# A nanobody against ribonuclease VapC

Target, VapC from Acidobacteriota: MTVERALSFVDTNVLVYAFDRSNSPKKQVAQRLMNELMEEDRLRVSTQVLQELFVTLTRKVSQRCSSEEALAVLEDLTAWPLMVVADAAIRSAVRLADQAELSFWDALVVVAAARSGAAVLYTEDLNDGQEILGVRISNPFAG

Starting nanobody: QVQLVESGGGLVQPGRSLRLSCAASGYELEFGSNAWYRQAPGKQRELVASIKLFDVTNYADSVKGRFTISRDNGKNTVYLQMNSLKPEDTAVYYCNVNLERYWGQGTQVTVSS

Here is the predicted structure of the unmutated complex.
């Protein structure tokens, strides 16, 4: 019943594959996922995702973007609803990290997904199929 | 230095097709929003079509079903395929890159019998 085009939050580690300069299977999966979510107006991201994406694209990948190119990417993404990570989300993430024995950064991604209204969080870093704060964790590269 | 070179405009009869091209240098089109705008004499410039990250597209109502925006990242070029042209499509067409930051000089499209 549920797949009513669920609002979906995409974590940085999935999103980065969409910019892979190789033609890898993970790139193809990430690009199709992003196209689907964006076309169907289901995409959710947060300020944390944008910050991490900028650093990754300009500093960490082998074929780096210019700052101007990375900014253009961020600008496009902000055409979709953006969850701004503020103090309340940070406090919630501290509590969640302790309760669920997650790193602070993983907890913050989950809190941001929940607060954005997403029912699904696409990420590589958590247990596929787990539910946290009413958000189902999905690894789009599993299986 | 970002440069945009449009081509493909011209004079055509109603019902015919044209393909506009915009070749970019100094900026990789893959990493952002590209668009075609048009401006008819005496009218304001209007968005015709846009292509965002991951080939997400949007079209003005007046051109839906007739025009197709596409992008070839290997050639760093964005295209506008214009089918079933009408006299009201007559305008100067402008390539836009990076959310209104970079503009081509425009290419004239004239549709008349």
């Amino acid at each position: 019943m549920t797949v009513e085009r669920a609002l979906s939050f995409v974590d940085t580690n999935v999103l980065v594959y969409a910019f892979d300069r190789s033609n890898s299977p993970k790139k193809q999966v990430a690009q199709r996922l992003m196209n689907e979510l964006m076309e169907e107006d289901r995409l959710r991201v947060s300020t944390q995702v944008l910050q991490e994406l900028f650093v990754t694209l300009t500093r960490k990948v082998s074929q780096r973007c210019s700052s101007e190119e990375a900014l253009a990417v961020l600008e496009d993404l902000t055409a979709w609803p953006l969850m701004v990570v503020a103090d309340a989300a940070i406090r919630s993430a501290v509590r969640l990290a302790d309760q669920a024995e997650l790193s602070f950064w993983d907890a913050l991604v989950v809190v941001a997904a929940a607060r954005s209204g997403a029912a699904v969080l696409y990420t590589e870093d958590l247990n596929d199929g787990q539910e946290i704060l009413g958000v189902r964790i999905s690894n789009p590269f599993a299986g | 230095q970002v440069q945009l070179v449009e081509s493909g405009g011209g004079l055509v009869q109603p019902g015919r097709s044209l393909r506009l091209s915009c070749a970019a240098s100094g900026y990789e089109l893959e990493f952002g929003s590209n668009a075609w705008y048009r401006q008819a004499p005496g009218k304001q410039r209007e968005l015709v079509a846009s292509i965002k990250l991951f080939d997400v597209t949007n079209y003005a109502d007046s051109v839906k079903g007739r025009f197709t925006i596409s992008r070839d990242n290997g050639k760093n070029t964005v295209y506008l395929q214009m089918n079933s042209l009408k006299p009201e499509d007559t305008a100067v067409y402008y390539c836009n890159v990076n959310l209104e930051r970079y503009w081509g000089q425009g290419t004239q499209v004239t549709v008349s019998s």

The site is mostly helical. It combines a hydrophobic patch (target Leu15, Ala18, Phe19, Met34, Met38, Val73, Leu77 and Trp80) with an acidic stretch (Glu68, Glu69, Glu75 and Asp76). Residues are numbered sequentially along each chain, without an antibody numbering scheme, and edits always refer to the binder. All structures and binding effects here are computed, not measured.

## The CDR1 and CDR2 aromatics

Round 1 makes Y27N and F31R. Predicted affinity decreases sharply, and the variant has no reliable pose. Binder Tyr27 starts against target Glu68 and Glu69, and binder Phe31 against Phe19, Arg21, Cys65, Glu69 and Val73. Both rings are lost, and arginine plausibly fits poorly among hydrophobic groups and beside another arginine.

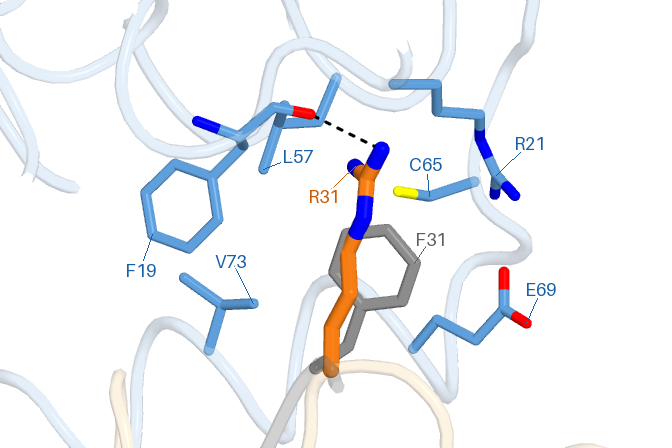
F31R near target Phe19, Arg21 and Val73, with the old side chain gray, the new one orange and target residues blue. Throughout, dashed lines are the polar contacts of just the one model drawn; the description keeps to bonds found in a majority of the models.

Round 2 combines F54R, R101E and Y102T, and predicted affinity falls steeply, with the binding mode left uncertain. Binder Phe54 normally sits among target Leu15, Ala18, Phe19, Met34 and Met38, an unlikely home for a charge. The CDR3 edits also put an acid near target Glu68 and remove the tyrosine that hydrogen-bonds to it. Any of these could contribute.

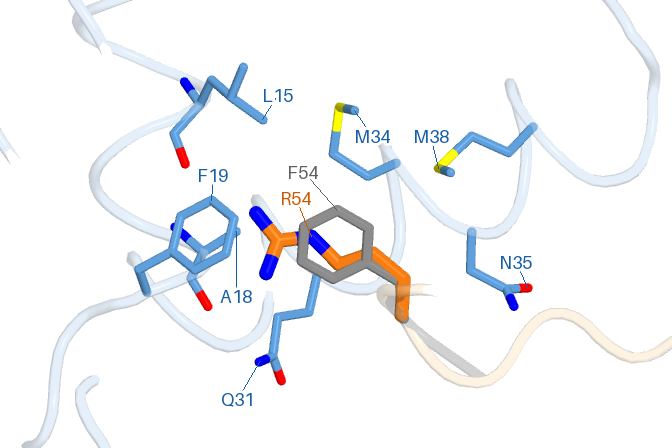
F54R, overlaid on the earlier pose, among target Leu15, Phe19, Met34 and Met38.

With F31L, K52R and V56K in round 3, predicted affinity decreases greatly and the placement is doubtful. Leucine offers less flat surface than binder Phe31. In CDR2, Lys52 lies against target Asp76 and Trp80, and Val56 against Met38, Glu39 and Trp80, where longer, charged replacements may not fit.

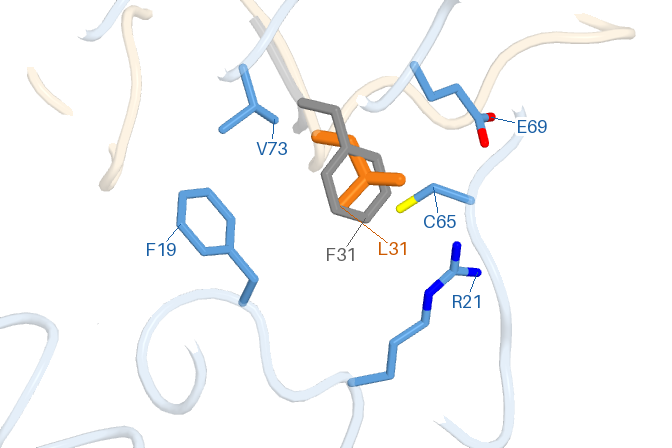
F31L beside target Phe19, Cys65 and Val73.

## CDR3, CDR1 and the acidic stretch

Round 4 makes L99R alone, and predicted affinity increases. The CDR3 leucine only rests against target Glu75. Arginine keeps that contact, hydrogen-bonds to the Glu75 backbone and forms a salt bridge with Asp76, so complementary charge is the likely benefit. Binder Ser33 also gains a backbone hydrogen bond with Asp76, while Lys52 loses its packing on Asp76 and Trp80. This variant becomes the working design.

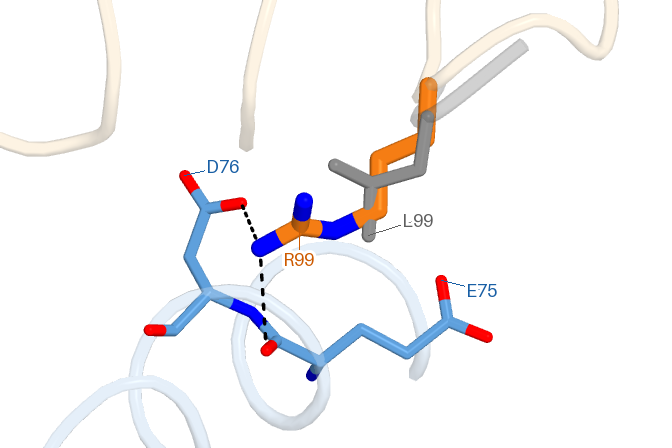
L99R with target Glu75 and Asp76.

In round 5, E30I, F31Y and S33T together increase predicted affinity, and all are kept. Binder Tyr31 preserves the ring's contacts with target Phe19, Cys65, Glu69 and Val73, and Thr33 hydrogen-bonds to Asp76 as serine does. Position 30 stays peripheral. Binder Glu28 no longer sits close to the like charge of target Glu69, which may help, although no single edit can be credited.

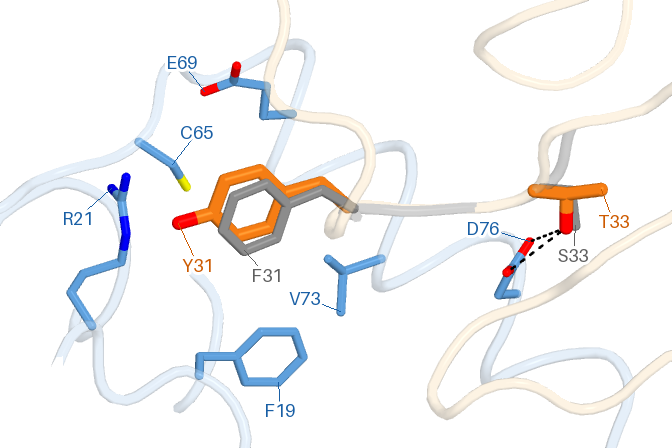
F31Y and S33T with target Phe19, Arg21, Val73 and Asp76.

Round 6 tests R101K, and predicted affinity is essentially unchanged. Either side chain forms a salt bridge with target Glu68, suggesting that a positive charge is enough here. The working design retains Arg101.

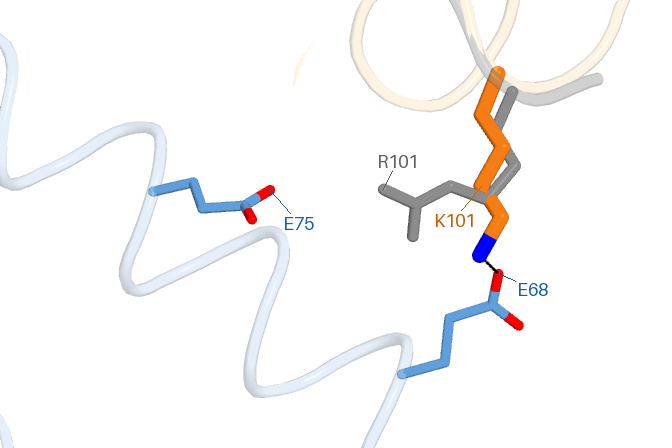
R101K near target Glu68 and Glu75.

## CDR2 and its neighbouring loops

Round 7 pairs L53I with T57N. Predicted affinity increases, and both enter the working design. Binder Ile53 trades leucine's contact with target Phe19 for one with Met38, keeping Val73, Leu77 and a backbone hydrogen bond with Asp76. Binder Lys52 regains Asp76 and Trp80, and Val56 also picks up Trp80. Position 57 only grazes target Glu39 before and after. The loop may be better seated, but the two edits are not separated.

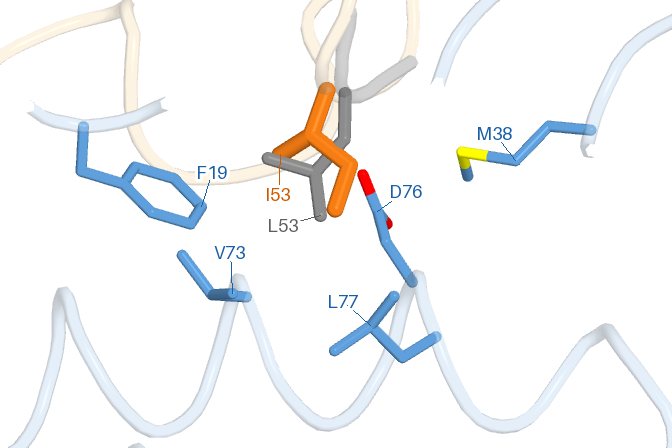
L53I among target Phe19, Met38, Val73 and Leu77.

Round 8 brings Y31V and I53H, and a large decrease in predicted affinity follows, without a dependable pose. In the working design, binder Tyr31 now also hydrogen-bonds to target Arg21. Valine supplies neither ring nor hydroxyl, while histidine brings polarity to the hydrophobic site of Ile53.

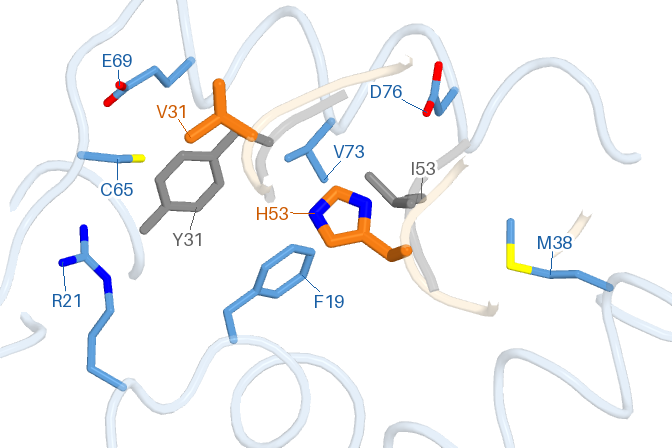
Y31V and I53H, overlaid on the earlier pose, with target Phe19, Arg21, Met38 and Val73.

N98D, R99Q and R101K make up round 9, where predicted affinity drops heavily. Binder Asn98 hydrogen-bonds to target Glu68, whereas aspartate faces like charges at Glu68 and Glu75. Gln99 replaces the salt bridge to Asp76 with a hydrogen bond, and binder Ile53 loses target Val73. Lys101 keeps its salt bridge, so the less positive charge at 98 and 99 is the likelier cause.

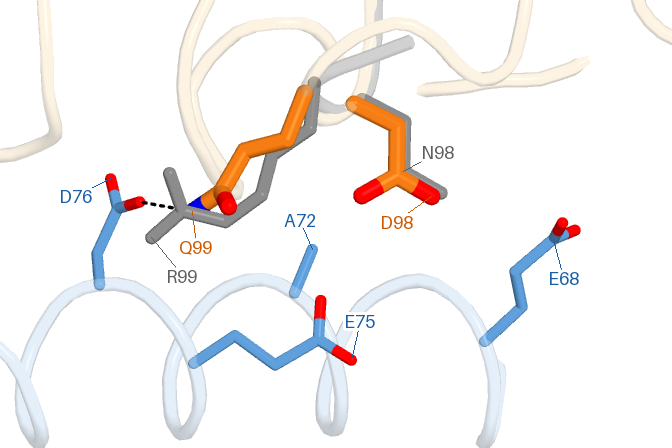
R99Q and N98D with target Glu68, Glu75 and Asp76.

For round 10, T33I and I53Y, predicted affinity decreases markedly and no trustworthy pose emerges. Isoleucine lacks the hydroxyl that binder Thr33 offers target Asp76. Tyrosine may also be too bulky for the space between target Met38, Val73 and Leu77.

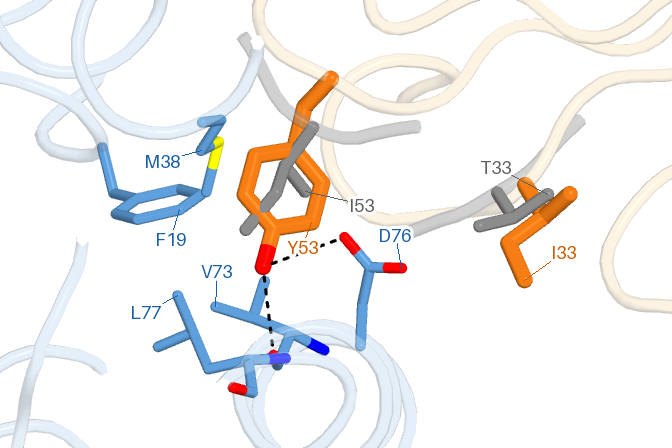
I53Y and T33I near target Met38, Val73, Asp76 and Leu77.

Round 11 restores starting residues through Y31F, T33S and I53L. Predicted affinity decreases by a wide margin. Binder Phe31 lacks the hydrogen bond to target Arg21 but gains a backbone one with Val73. Leu53 returns from Met38 to Phe19, Lys52 loses Asp76, and Ser33 keeps its bonds to Asp76. These modest shifts do not fully explain so large a drop.

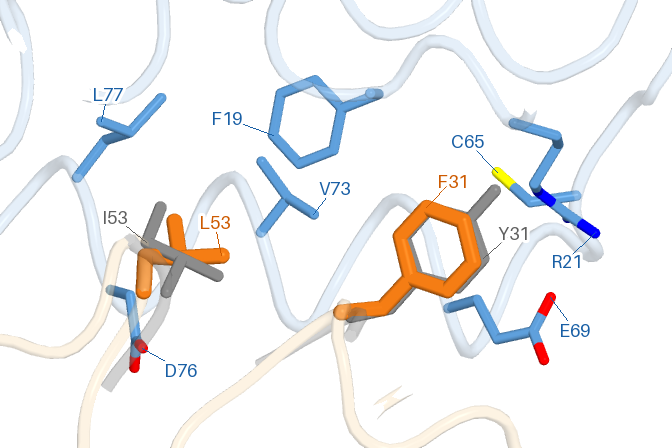
Y31F and I53L with target Phe19, Arg21, Val73 and Leu77.

## Polar and packing contacts across the site

Under D55N and N98Y in round 12, predicted affinity decreases. Binder position 55 loses its backbone hydrogen bond with target Asn35. Tyr98 lies against target Glu68, Ala72 and Glu75 but gives up asparagine's hydrogen bond, and binder Tyr27 loses Glu68. The added packing apparently does not make up for these losses.

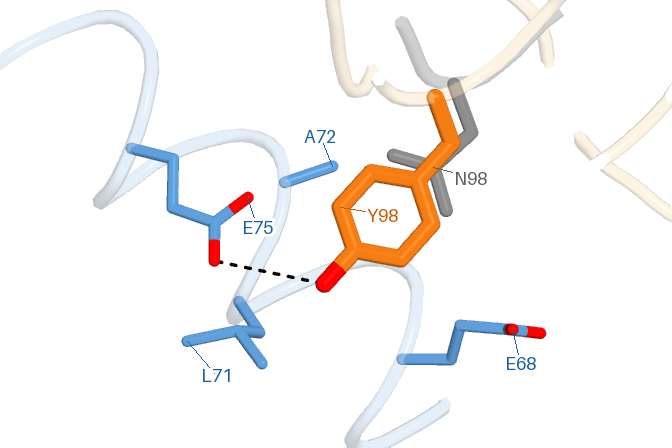
N98Y beside target Glu68, Ala72 and Glu75.

Round 13 makes T33V and I53P. The decrease in predicted affinity is large, and the pose is unresolved. Valine has threonine's shape without its hydroxyl, while proline has no backbone NH and restricts the loop. Both could disrupt hydrogen bonding to target Asp76.

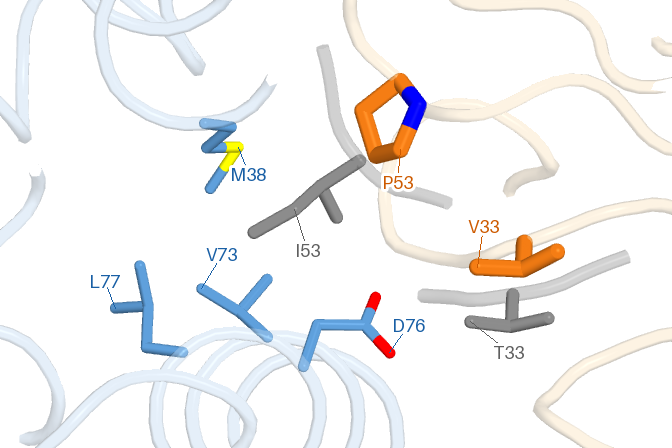
I53P and T33V near target Met38, Val73 and Asp76.

Round 14 introduces Y27I and Y31E, which decrease predicted affinity severely and leave the docking uncertain. Both CDR1 rings are removed. Glutamate at 31 could in principle pair with target Arg21, but would also sit near Glu69 and the nonpolar Phe19 and Val73.

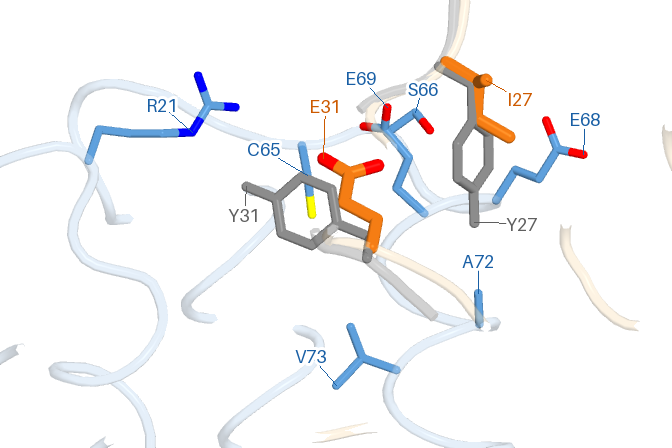
Y31E and Y27I, overlaid on the earlier pose, with target Arg21, Glu68, Glu69 and Val73.

V56A joins R101K in round 15, and predicted affinity decreases sharply. Binder Ala56 still touches target Met38 and Trp80 but no longer reaches Glu39, while Lys101 keeps its salt bridge with Glu68. Since R101K alone is neutral in an earlier design, the smaller side chain at 56 is the probable cause, though the lost contact seems small for the effect.

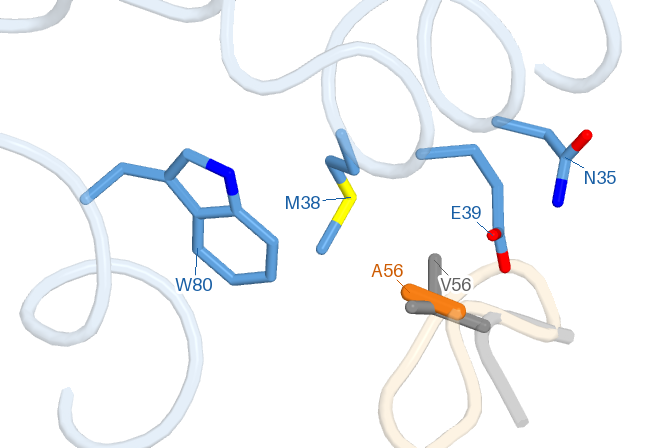
V56A with target Met38, Glu39 and Trp80.

Round 16 combines Y27F, Y31Q and R99G. Predicted affinity falls far, and the complex cannot be placed reliably. Phenylalanine preserves the ring at binder position 27, but glutamine removes the one against target Phe19 and Val73, and glycine cannot form the salt bridge to Asp76.

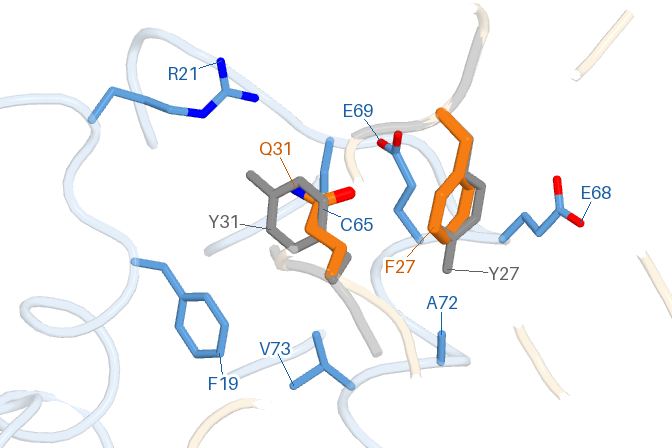
Y31Q and Y27F, overlaid on the earlier pose, with target Phe19, Glu68, Glu69 and Val73.

## The whole interface

The best design is the one from round 7, carrying E30I, F31Y, S33T, L53I, T57N and L99R. Its predicted affinity is far above the starting nanobody's, and its interface is modelled with confidence.

Final nanobody: QVQLVESGGGLVQPGRSLRLSCAASGYELIYGTNAWYRQAPGKQRELVASIKIFDVNNYADSVKGRFTISRDNGKNTVYLQMNSLKPEDTAVYYCNVNRERYWGQGTQVTVSS

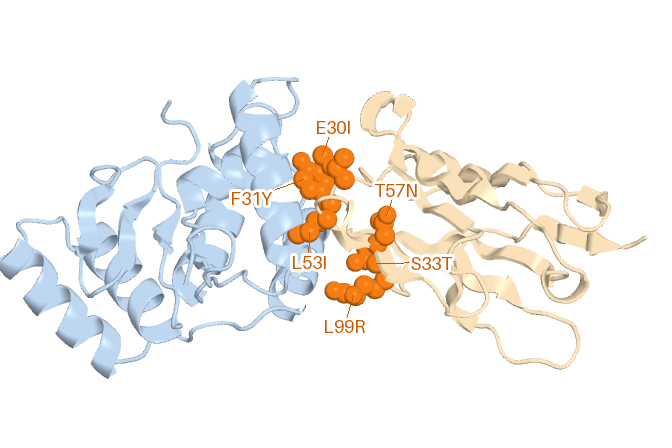
The final complex, with the target pale blue, the binder pale orange and side chains that differ from the start as orange spheres.

The predictions favor covering the hydrophobic patch with a ring at binder position 31, Ile53, Phe54 and Val56. Tyrosine at 31 also reaches target Arg21. Target Asp76 is the polar hub, met by a small hydroxyl residue at 33, the side chain of Lys52, the backbone at 53 and Arg99. Around target Glu68, the favored arrangement has tyrosines at 27 and 102, a neutral hydrogen-bonding residue at 98 and a positive charge at 101.

The predictions argue against charges in the hydrophobic patch, acids facing the acidic stretch, loss of the ring at 31 or the hydroxyl at 33, an aromatic or proline at 53, and a smaller residue at 56. Most of these preferences come from combined edits, so they are less certain than the predicted gain from Arg99.